# Side-chain chemistry at a nanobody interface with RecX

This site on the regulatory protein RecX of Xanthomonas campestris poses a problem of mixed chemistry. Its helices and loops set many acidic side chains among arginines and exposed hydrophobic groups, and a binder must compensate for the water it strips from each charge it buries.

Target sequence: MSEQAPAPKRGRRFKEQTPVQRALGLLVRREHSKKELNRKLQARGIEPEAAQAAVERLAGEGWQDDVRFAASVVRNRASSGYGPLHIRAELGTHGLDSDAVSAAMATFEGDWTENALDLIRRRFGEDGPVDLAQRRKAADLLARRGFDGNSIRLATRFDLED

Starting nanobody: EVQLVESGGGLVQPGGSLRLSCAASGFRFALWSMSWVRQAPGKGLEWIGRIYVTGSTKYNPSLESLVTISRDNSKNTLYLQMNSLRAEDTATYYCARHRSSSSSDTVDGADYWGQGTTVTVSS

The two are predicted to dock like this:
């Protein structure tokens, strides 16, 4: 049968991407977990087995790496005002085991209390919360962001006499 | 207004020790991490170390064995203890307040600086 009908739309769309090519395009933009890549590929209609095979191939070739992904999440969330409890929980949703989560958390090179203080200063000013109502709001914010009790106490001035 | 005043500099012989002080005023000292930085003649700024609100410290790896940073929040004072001084430690020493918005251990996170105190190590 000759190609009498107009050729399928040429250019980038006509070069239909394989599952590996689609996954690689995502990884070029940022790190992804295996679970996240599988989910995104399947959301585009790729069969589960084909998605998994593509993800495993890219992991075997070093393009995808759950350890690198986890470290990138720690960096990005810490700089965005999230505490260690939030980050551990987020990493868990990606199917990382506790050893992988702990290893990723160990890549954090700062101080969680300092990050909590930074968030409070941005929200409430350099002097921090000025009354009890503001201190309660600050503590609630830090708790929602996943900071631990020691960081919350220090960042909201409850235990600053030390 | 934020003020940081370094003191304790002077002439010291090689192998000697020296303790620098930084008196802070105009802000809630206990709520801020602080750094020591130095500048040798003709050289750029060199970060020495940072002390966090918790009292924990982080040092420039090349200086870690020679320096100790401490703070006394009741006196609003930051300290730098230096040991085994050599001629290459000749510099102006500054204390600096960190903005806390940076996770960097470099000088680019500081928002206020003192005038500095000069240490000369000479035989």
């Amino acid at each position: 049968m000759s190609e009498q009908a107009p050729a399928p739309k040429r250019g980038r769309r006509f070069k239909e991407q394989t599952p590996v090519q689609r996954a690689l395009g995502l990884l070029v933009r940022r790190e992804h977990s295996k679970k996240e890549l599988n989910r995104k590929l399947q959301a585009r209609g790729i069969e589960p087995e084909a998605a998994q095979a593509a993800v495993e191939r890219l992991a075997g070739e070093g393009w995808q790496d759950d350890v690198r992904f986890a470290a990138s999440v720690v960096r990005n969330r810490a700089s965005s005002g999230y505490g260690p409890l939030h980050i551990r929980a987020e990493l868990g949703t990606h199917g990382l085991d506790s050893d992988a989560v702990s290893a990723a958390m160990a890549t954090f090179e700062g101080d969680w209390t300092e990050n909590a203080l930074d968030l409070i200063r941005r929200r409430f000013g350099e002097d921090g919360p000025v009354d009890l109502a503001q201190r309660r709001k600050a503590a609630d914010l830090l708790a929602r962001r996943g900071f631990d009790g020691n960081s919350i106490r220090l960042a909201t001035r409850f235990d600053l006499e030390d | 207004e934020v003020q940081l005043v370094e003191s304790g500099g002077g002439l010291v012989q090689p192998g000697g020790s020296l303790r620098l002080s930084c008196a802070a005023s105009g802000f809630r000292f206990a709520l801020w991490s602080m750094s020591w930085v130095r500048q040798a003649p003709g050289k750029g700024l060199e970060w020495i170390g940072r002390i966090y609100v918790t009292g924990s410290t982080k040092y420039n790896p090349s200086l870690e064995s020679l320096v100790t940073i401490s703070r006394d929040n009741s006196k609003n004072t930051l300290y730098l203890q230096m040991n085994s001084l050599r001629a290459e430690d000749t510099a102006t020493y500054y204390c600096a307040r960190h903005r806390s918005s940076s996770s960097s251990d470099t000088v680019d996170g500081a928002d206020y600086w003192g005038q500095g105190t000069t240490v000369t190590v000479s035989s």

All structures here are computed, and each outcome reflects a prediction about the interface rather than a measured affinity. Residues are numbered sequentially along each chain, without an antibody numbering scheme. Each step mutates the current lead, the best binder so far, beginning with the starting nanobody.

## Step 1: W to D at position 32, S to N at position 100

Predicted engagement of the target by the D32/N100 variant is essentially unchanged, so the lead stays. In CDR1, D32 trades tryptophan's packing against target R121 and E126 for a salt bridge to R121. In CDR3, N100 loses serine's contacts with target E114 and D118. Gains and losses may cancel.

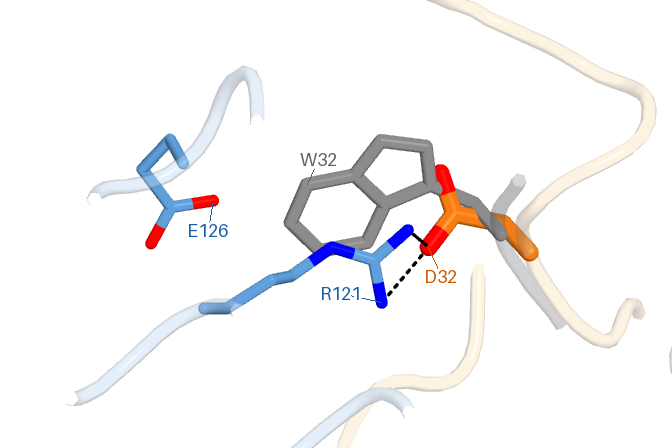
W to D at position 32 beside target R121 and E126, with the old side chain gray, the new orange and target residues blue. Each close-up shows one of several predicted models, with close polar atoms joined by dashes; a bond that most other predictions lack is treated as absent in the text.

## Step 2: T to S at position 54, K to N at position 58, D to G at position 111

This variant's predicted affinity stays about level with the current lead, which is retained. In CDR2, S54 exchanges packing against target T113 for a hydrogen bond to target D111. Binder positions 58 and 111 make little or no contact in either form.

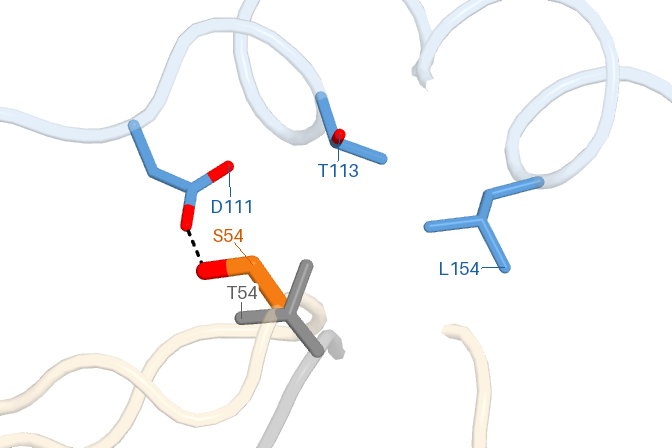
T to S at position 54, with target D111, T113 and L154.

## Step 3: R to Y at position 28, L to Q at position 31, S to R at position 100

The variant is predicted to bind worse. In the lead, binder L31 and S100 hydrogen-bond to target R121 and E114, respectively. The variant cannot be placed reliably, so contacts cannot explain the decline.

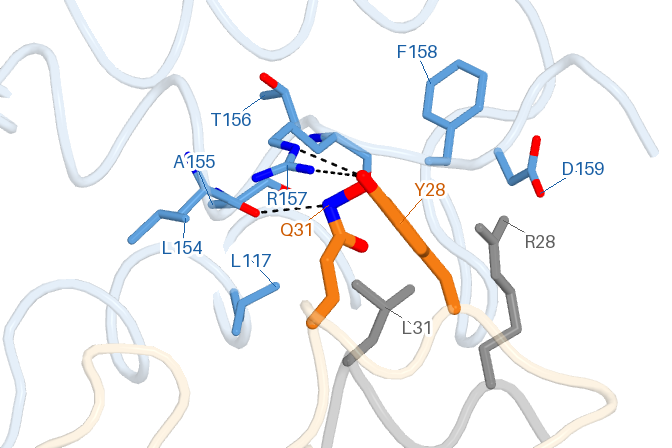
The mutations at positions 28 and 31, with target L117, R157 and F158.

## Step 4: S to G at position 101, S to H at position 103

The binder bearing G101 and H103 is predicted to engage far more tightly and becomes the current lead. The backbone hydrogen bond from position 101 moves from target D118 to E114. Where serine has no stable contact, H103 lies against target G110, D111 and E114 and hydrogen-bonds to N115. Glycine's flexibility may help CDR3 seat the polar ring, although the two effects are not separated here.

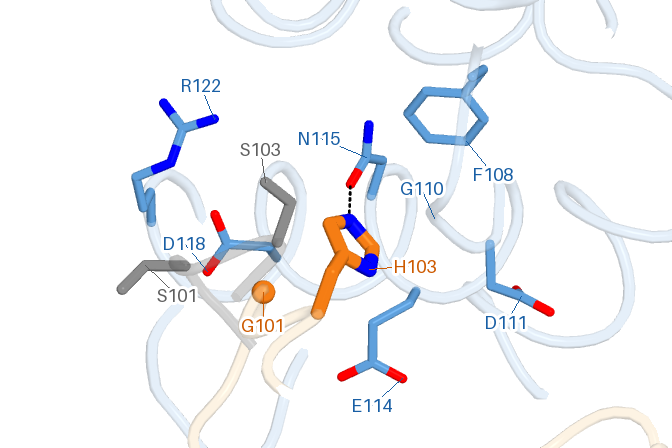
The mutations at positions 101 and 103, with target D111, E114 and N115.

## Step 5: L to W at position 31, Y to H at position 52, T to F at position 54

Against the current lead, this combination is predicted to be far worse. The original residues rest against target L117 and R157, D111, and T113, respectively. Larger rings at 31 and 54 may crowd the interface, but no dependable model confirms this.

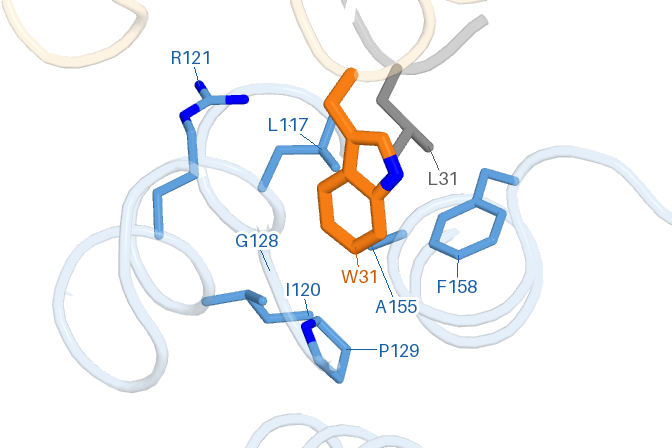
L to W at position 31, with target L117, R121 and F158.

## Step 6: T to Y at position 54, S to K at position 102

Predicted engagement by the Y54/K102 variant wanes sharply. Y54 keeps target T113 and adds D111 and L154, while K102 only grazes target S79. Binder S100 and G101 lose their hydrogen bonds to target D118 and E114, which may outweigh those additions.

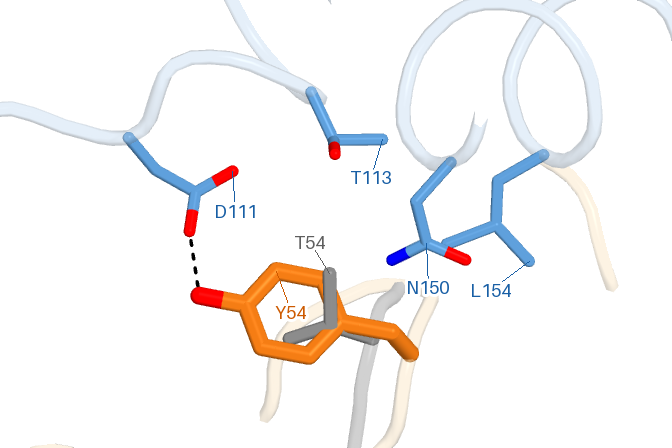
T to Y at position 54, with target D111, T113 and L154.

## Step 7: L to A at position 31, G to R at position 101

The A31/R101 variant's predicted affinity sinks far below the current lead. A31 keeps its backbone bond but loses packing against target L117 and R157. R101 forms a salt bridge with target D118, yet approaches the like-charged R122. The binder shifts, suggesting that arginine is hard to accommodate here.

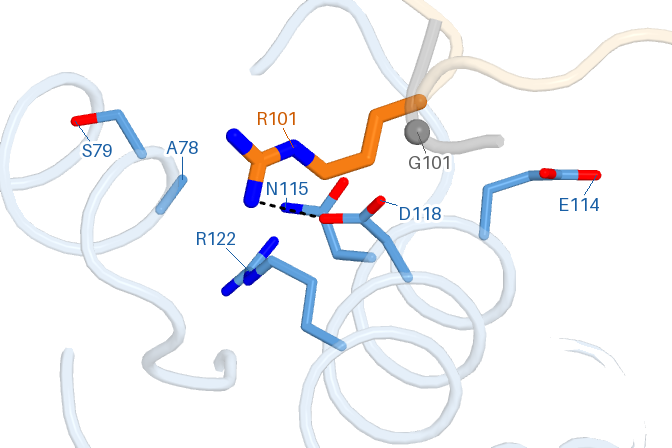
G to R at position 101, with target N115, D118 and R122.

## Step 8: A to K at position 30, L to M at position 31, S to R at position 56

This variant is predicted to bind slightly better and becomes the current lead. K30 and R56, at positions with little previous contact, form salt bridges to target D162 and D111, respectively. M31 packs against target A155 and F158 in place of L117 and R157. Exposed ion pairs often add little, which may explain the modest gain.

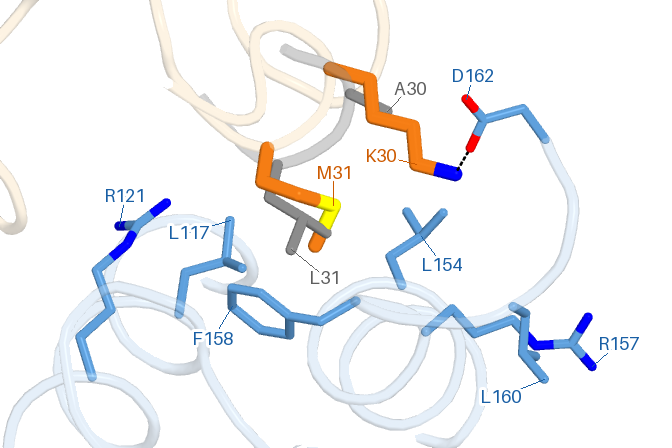
The mutations at positions 30 and 31, with target R121, F158 and D162.

## Step 9: K to A at position 30, M to L at position 31, H to S at position 103

The binder bearing these reversions is predicted to engage less tightly than the current lead. A30 gives up the salt bridge to target D162, L31 still touches target F158, and S103 loses all of histidine's contacts. The decline exceeds the slight gain of step 8, suggesting that H103 itself contributes.

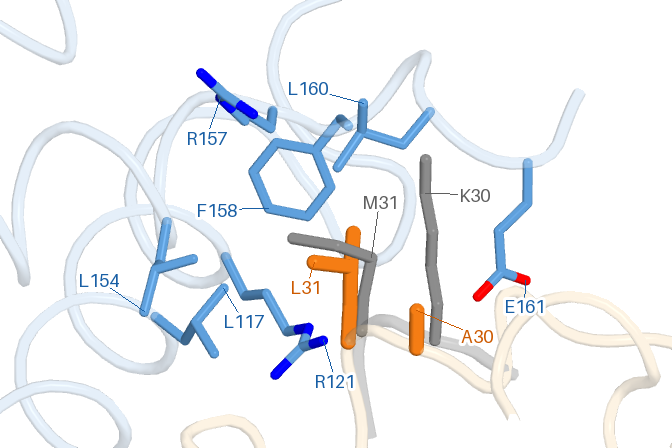
The mutations at positions 30 and 31, with target R121, F158 and E161.

## Step 10: R to K at position 97, S to V at position 100

Compared with the current lead, the K97/V100 prediction is far worse. Lysine preserves the charge but loses the salt bridge to target E126, perhaps through shorter reach. Valine touches target R121 and E126 but lacks a hydroxyl, and serine's hydrogen bonds to D118 and R121 disappear.

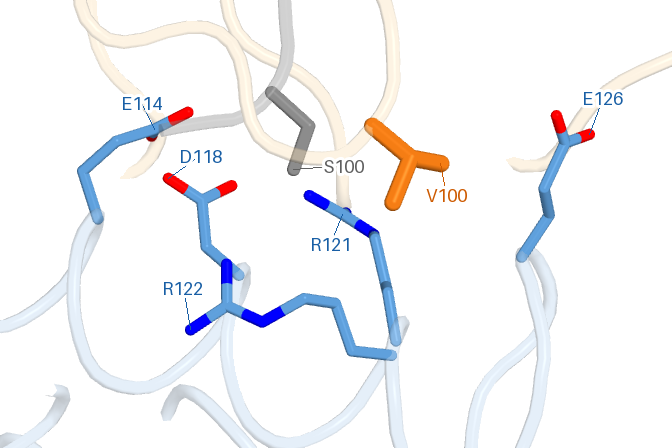
S to V at position 100, with target D118, R121 and E126.

## Step 11: S to N at position 33, V to L at position 53

Predicted engagement by the N33/L53 variant falls steeply. In the lead, S33 hydrogen-bonds to target E114 and V53 rests against target L117. Both replacements are larger, but without a trustworthy placement the cause remains open.

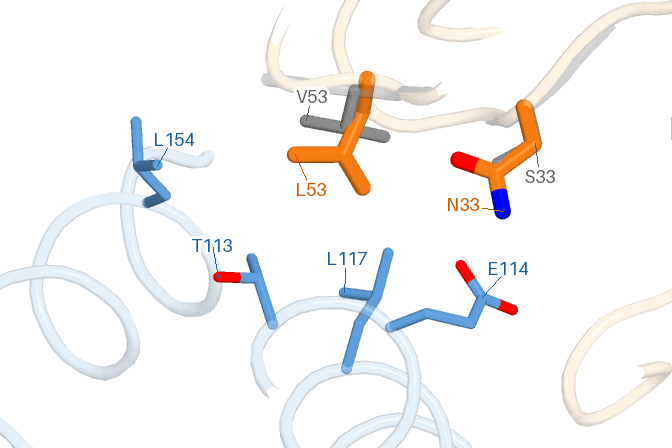
The mutations at positions 33 and 53, with target E114 and L117.

## Step 12: R to H at position 28, Y to H at position 52

The H28/H52 variant's expected affinity drops below the current lead. H28 retains target D127 and F158 as partners, and H52 retains target D111. The cost may be indirect, since binder R50 and G101 both lose their bonds to target E114.

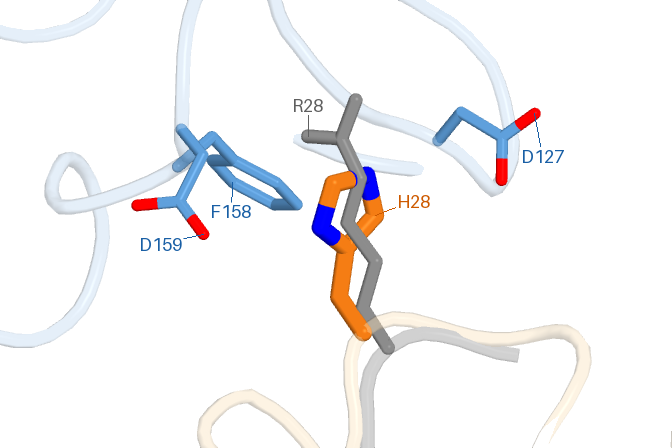
R to H at position 28, with target D127, F158 and D159.

## Step 13: R to Y at position 50, H to L at position 103

The Y50/L103 variant binds far worse in the prediction. Neutral Y50 cannot keep the salt bridge to target E114, and L103 makes none of histidine's contacts. Hydrophobic bulk seems a poor substitute on this polar patch, though either mutation could be responsible.

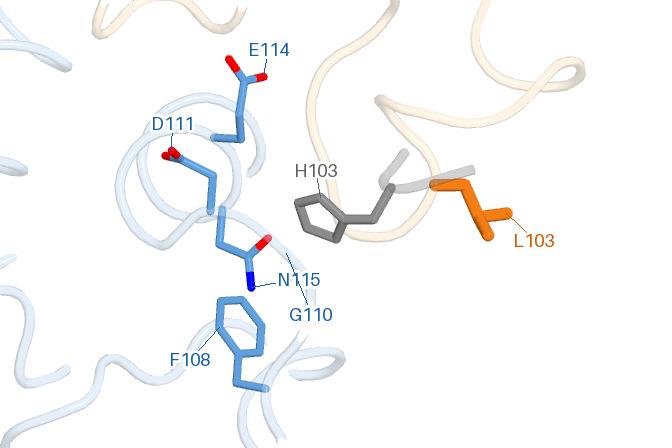
H to L at position 103, with target D111, E114 and N115.

## Step 14: K to R at position 30, W to E at position 32, Y to N at position 52

The binder bearing these mutations is predicted to engage far less tightly. R30 leaves target D162 for R157, L160 and E161. E32 and N52 replace aromatic packing with a salt bridge to target R121 and a hydrogen bond to target D111. The binder moves and its R97 and S100 lose their bonds, so the rings may help hold its orientation.

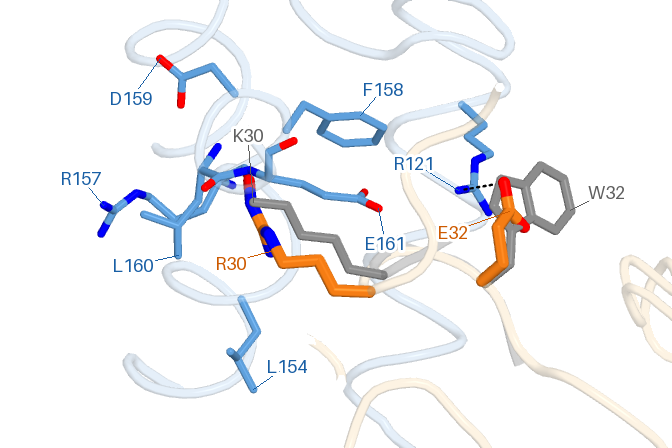
The mutations at positions 30 and 32, with target R121, R157 and E161.

## Step 15: G to N at position 101, H to S at position 103

Set beside the current lead, N101 with S103 gives a far worse prediction. N101 touches target D118 instead of bonding to E114, and S103 finds no lasting partner. Binder S100 also loses its hydrogen bonds, suggesting that this stretch of CDR3 works as a unit.

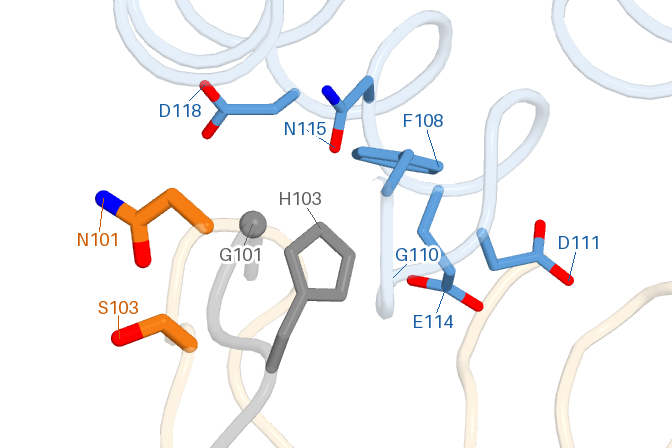
The mutations at positions 101 and 103, with target E114, N115 and D118.

## Step 16: T to S at position 54, S to V at position 100, G to N at position 101

Modelled engagement by this variant weakens. S54 again swaps target T113 for D111, while V100 and N101 replace hydrogen bonds to target E114, D118 and R121 with packing alone. That exchange probably leaves these charged groups less well satisfied.

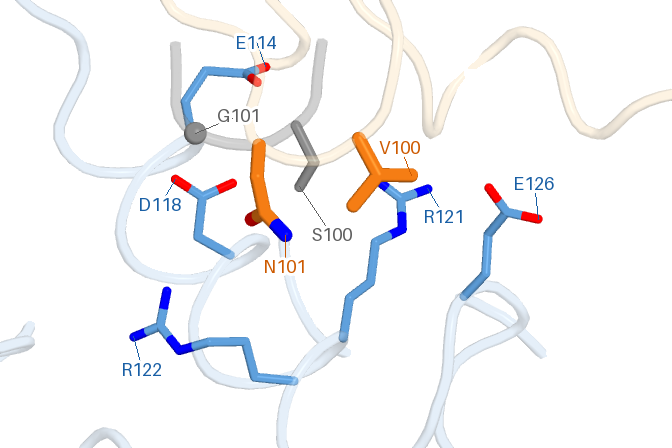
The mutations at positions 100 and 101, with target E114, D118 and R121.

## Step 17: M to I at position 31, R to H at position 50, T to F at position 54

This variant's computed affinity lies far below the current lead. I31 keeps the backbone bond to target R121, and F54 reaches beyond target T113 to L154 and F158, but H50 loses target E114. The binder shifts, and the added hydrophobic contact apparently fails to repay the lost polar bonds.

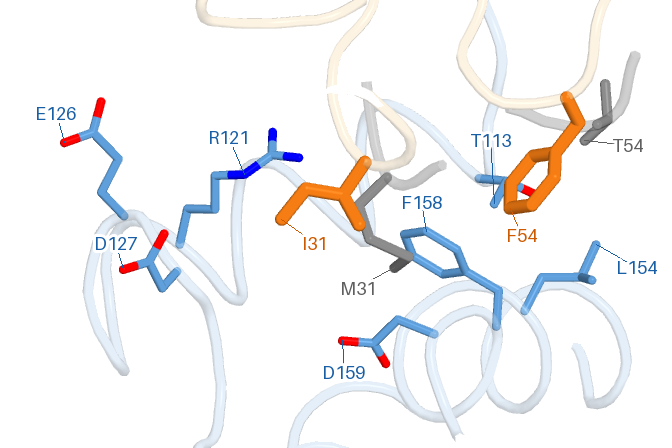
The mutations at positions 31 and 54, with target R121, L154 and F158.

## Step 18: S to N at position 33, T to D at position 54

The N33/D54 variant is predicted to bind better and becomes the current lead. N33 preserves the hydrogen bond to target E114, and position 54 moves from target T113 to L154, which hardly explains the gain. New hydrogen bonds from binder K30 and V53 to target R157 may help, even as binder R50 loses its salt bridge. The tolerance of N33 here casts suspicion on L53 in step 11.

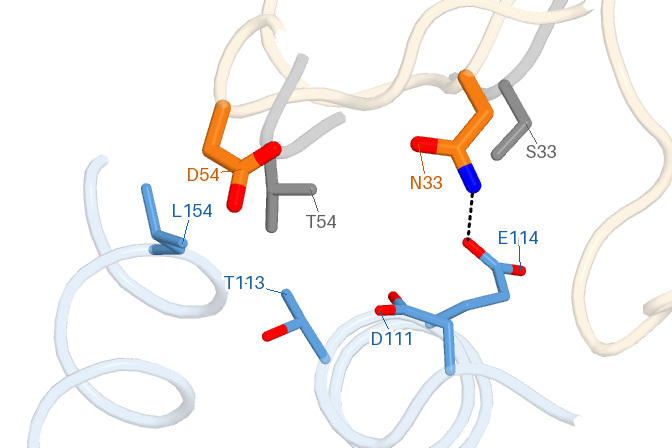
The mutations at positions 33 and 54, with target T113, E114 and L154.

## Step 19: Y to F at position 52, R to T at position 56, H to D at position 103

Relative to the current lead, this combination is predicted to be far worse. All three original residues contact target D111. Removing a positive charge and adding a negative one near that acid plausibly causes repulsion, but the variant's placement is too uncertain to tell.

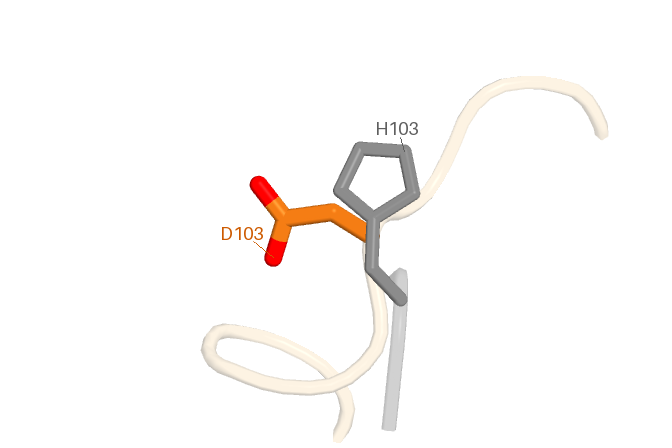
H to D at position 103, with the old binder overlaid on the new pose and no target residue near enough to draw.

## What RecX asks of a binder

The best design is that of step 18, which carries the mutations of steps 4, 8 and 18. Its interface is modelled with confidence, and it is predicted to bind far better than the starting nanobody.

Final sequence: EVQLVESGGGLVQPGGSLRLSCAASGFRFKMWNMSWVRQAPGKGLEWIGRIYVDGRTKYNPSLESLVTISRDNSKNTLYLQMNSLRAEDTATYYCARHRSGSHSDTVDGADYWGQGTTVTVSS

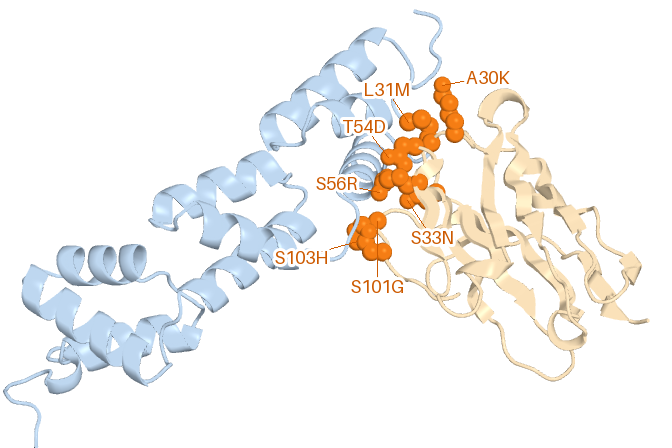
The final complex, with the target pale blue, the binder pale orange and side chains that differ from the start as orange spheres.

Because mutations arrive in groups, preferences at single positions remain inferences. In CDR3, the predictions favor R97 to pair with target E126, a small hydroxyl at 100 for target D118 and R121, glycine at 101 for a backbone bond to target E114, and histidine at 103 against target G110, D111, E114 and N115.

In CDR1, they favor R28 beside target D127, K30 near the acidic tail of RecX, a flexible hydrophobic M31 against target F158, and N33 bonding to target E114. W32 covers target R121 and E126, although aspartate is tolerated there in one combination. In CDR2, they favor Y52 and R56 at target D111, a compact V53 on target L117, and a small polar residue at 54.

The predictions disfavor combinations that put aromatic rings at 54, valine at 100 or larger residues at 101, or that replace Y52 or H103. New contacts elsewhere appear to be a poor trade when they cost CDR3 its hydrogen bonds to the RecX helix.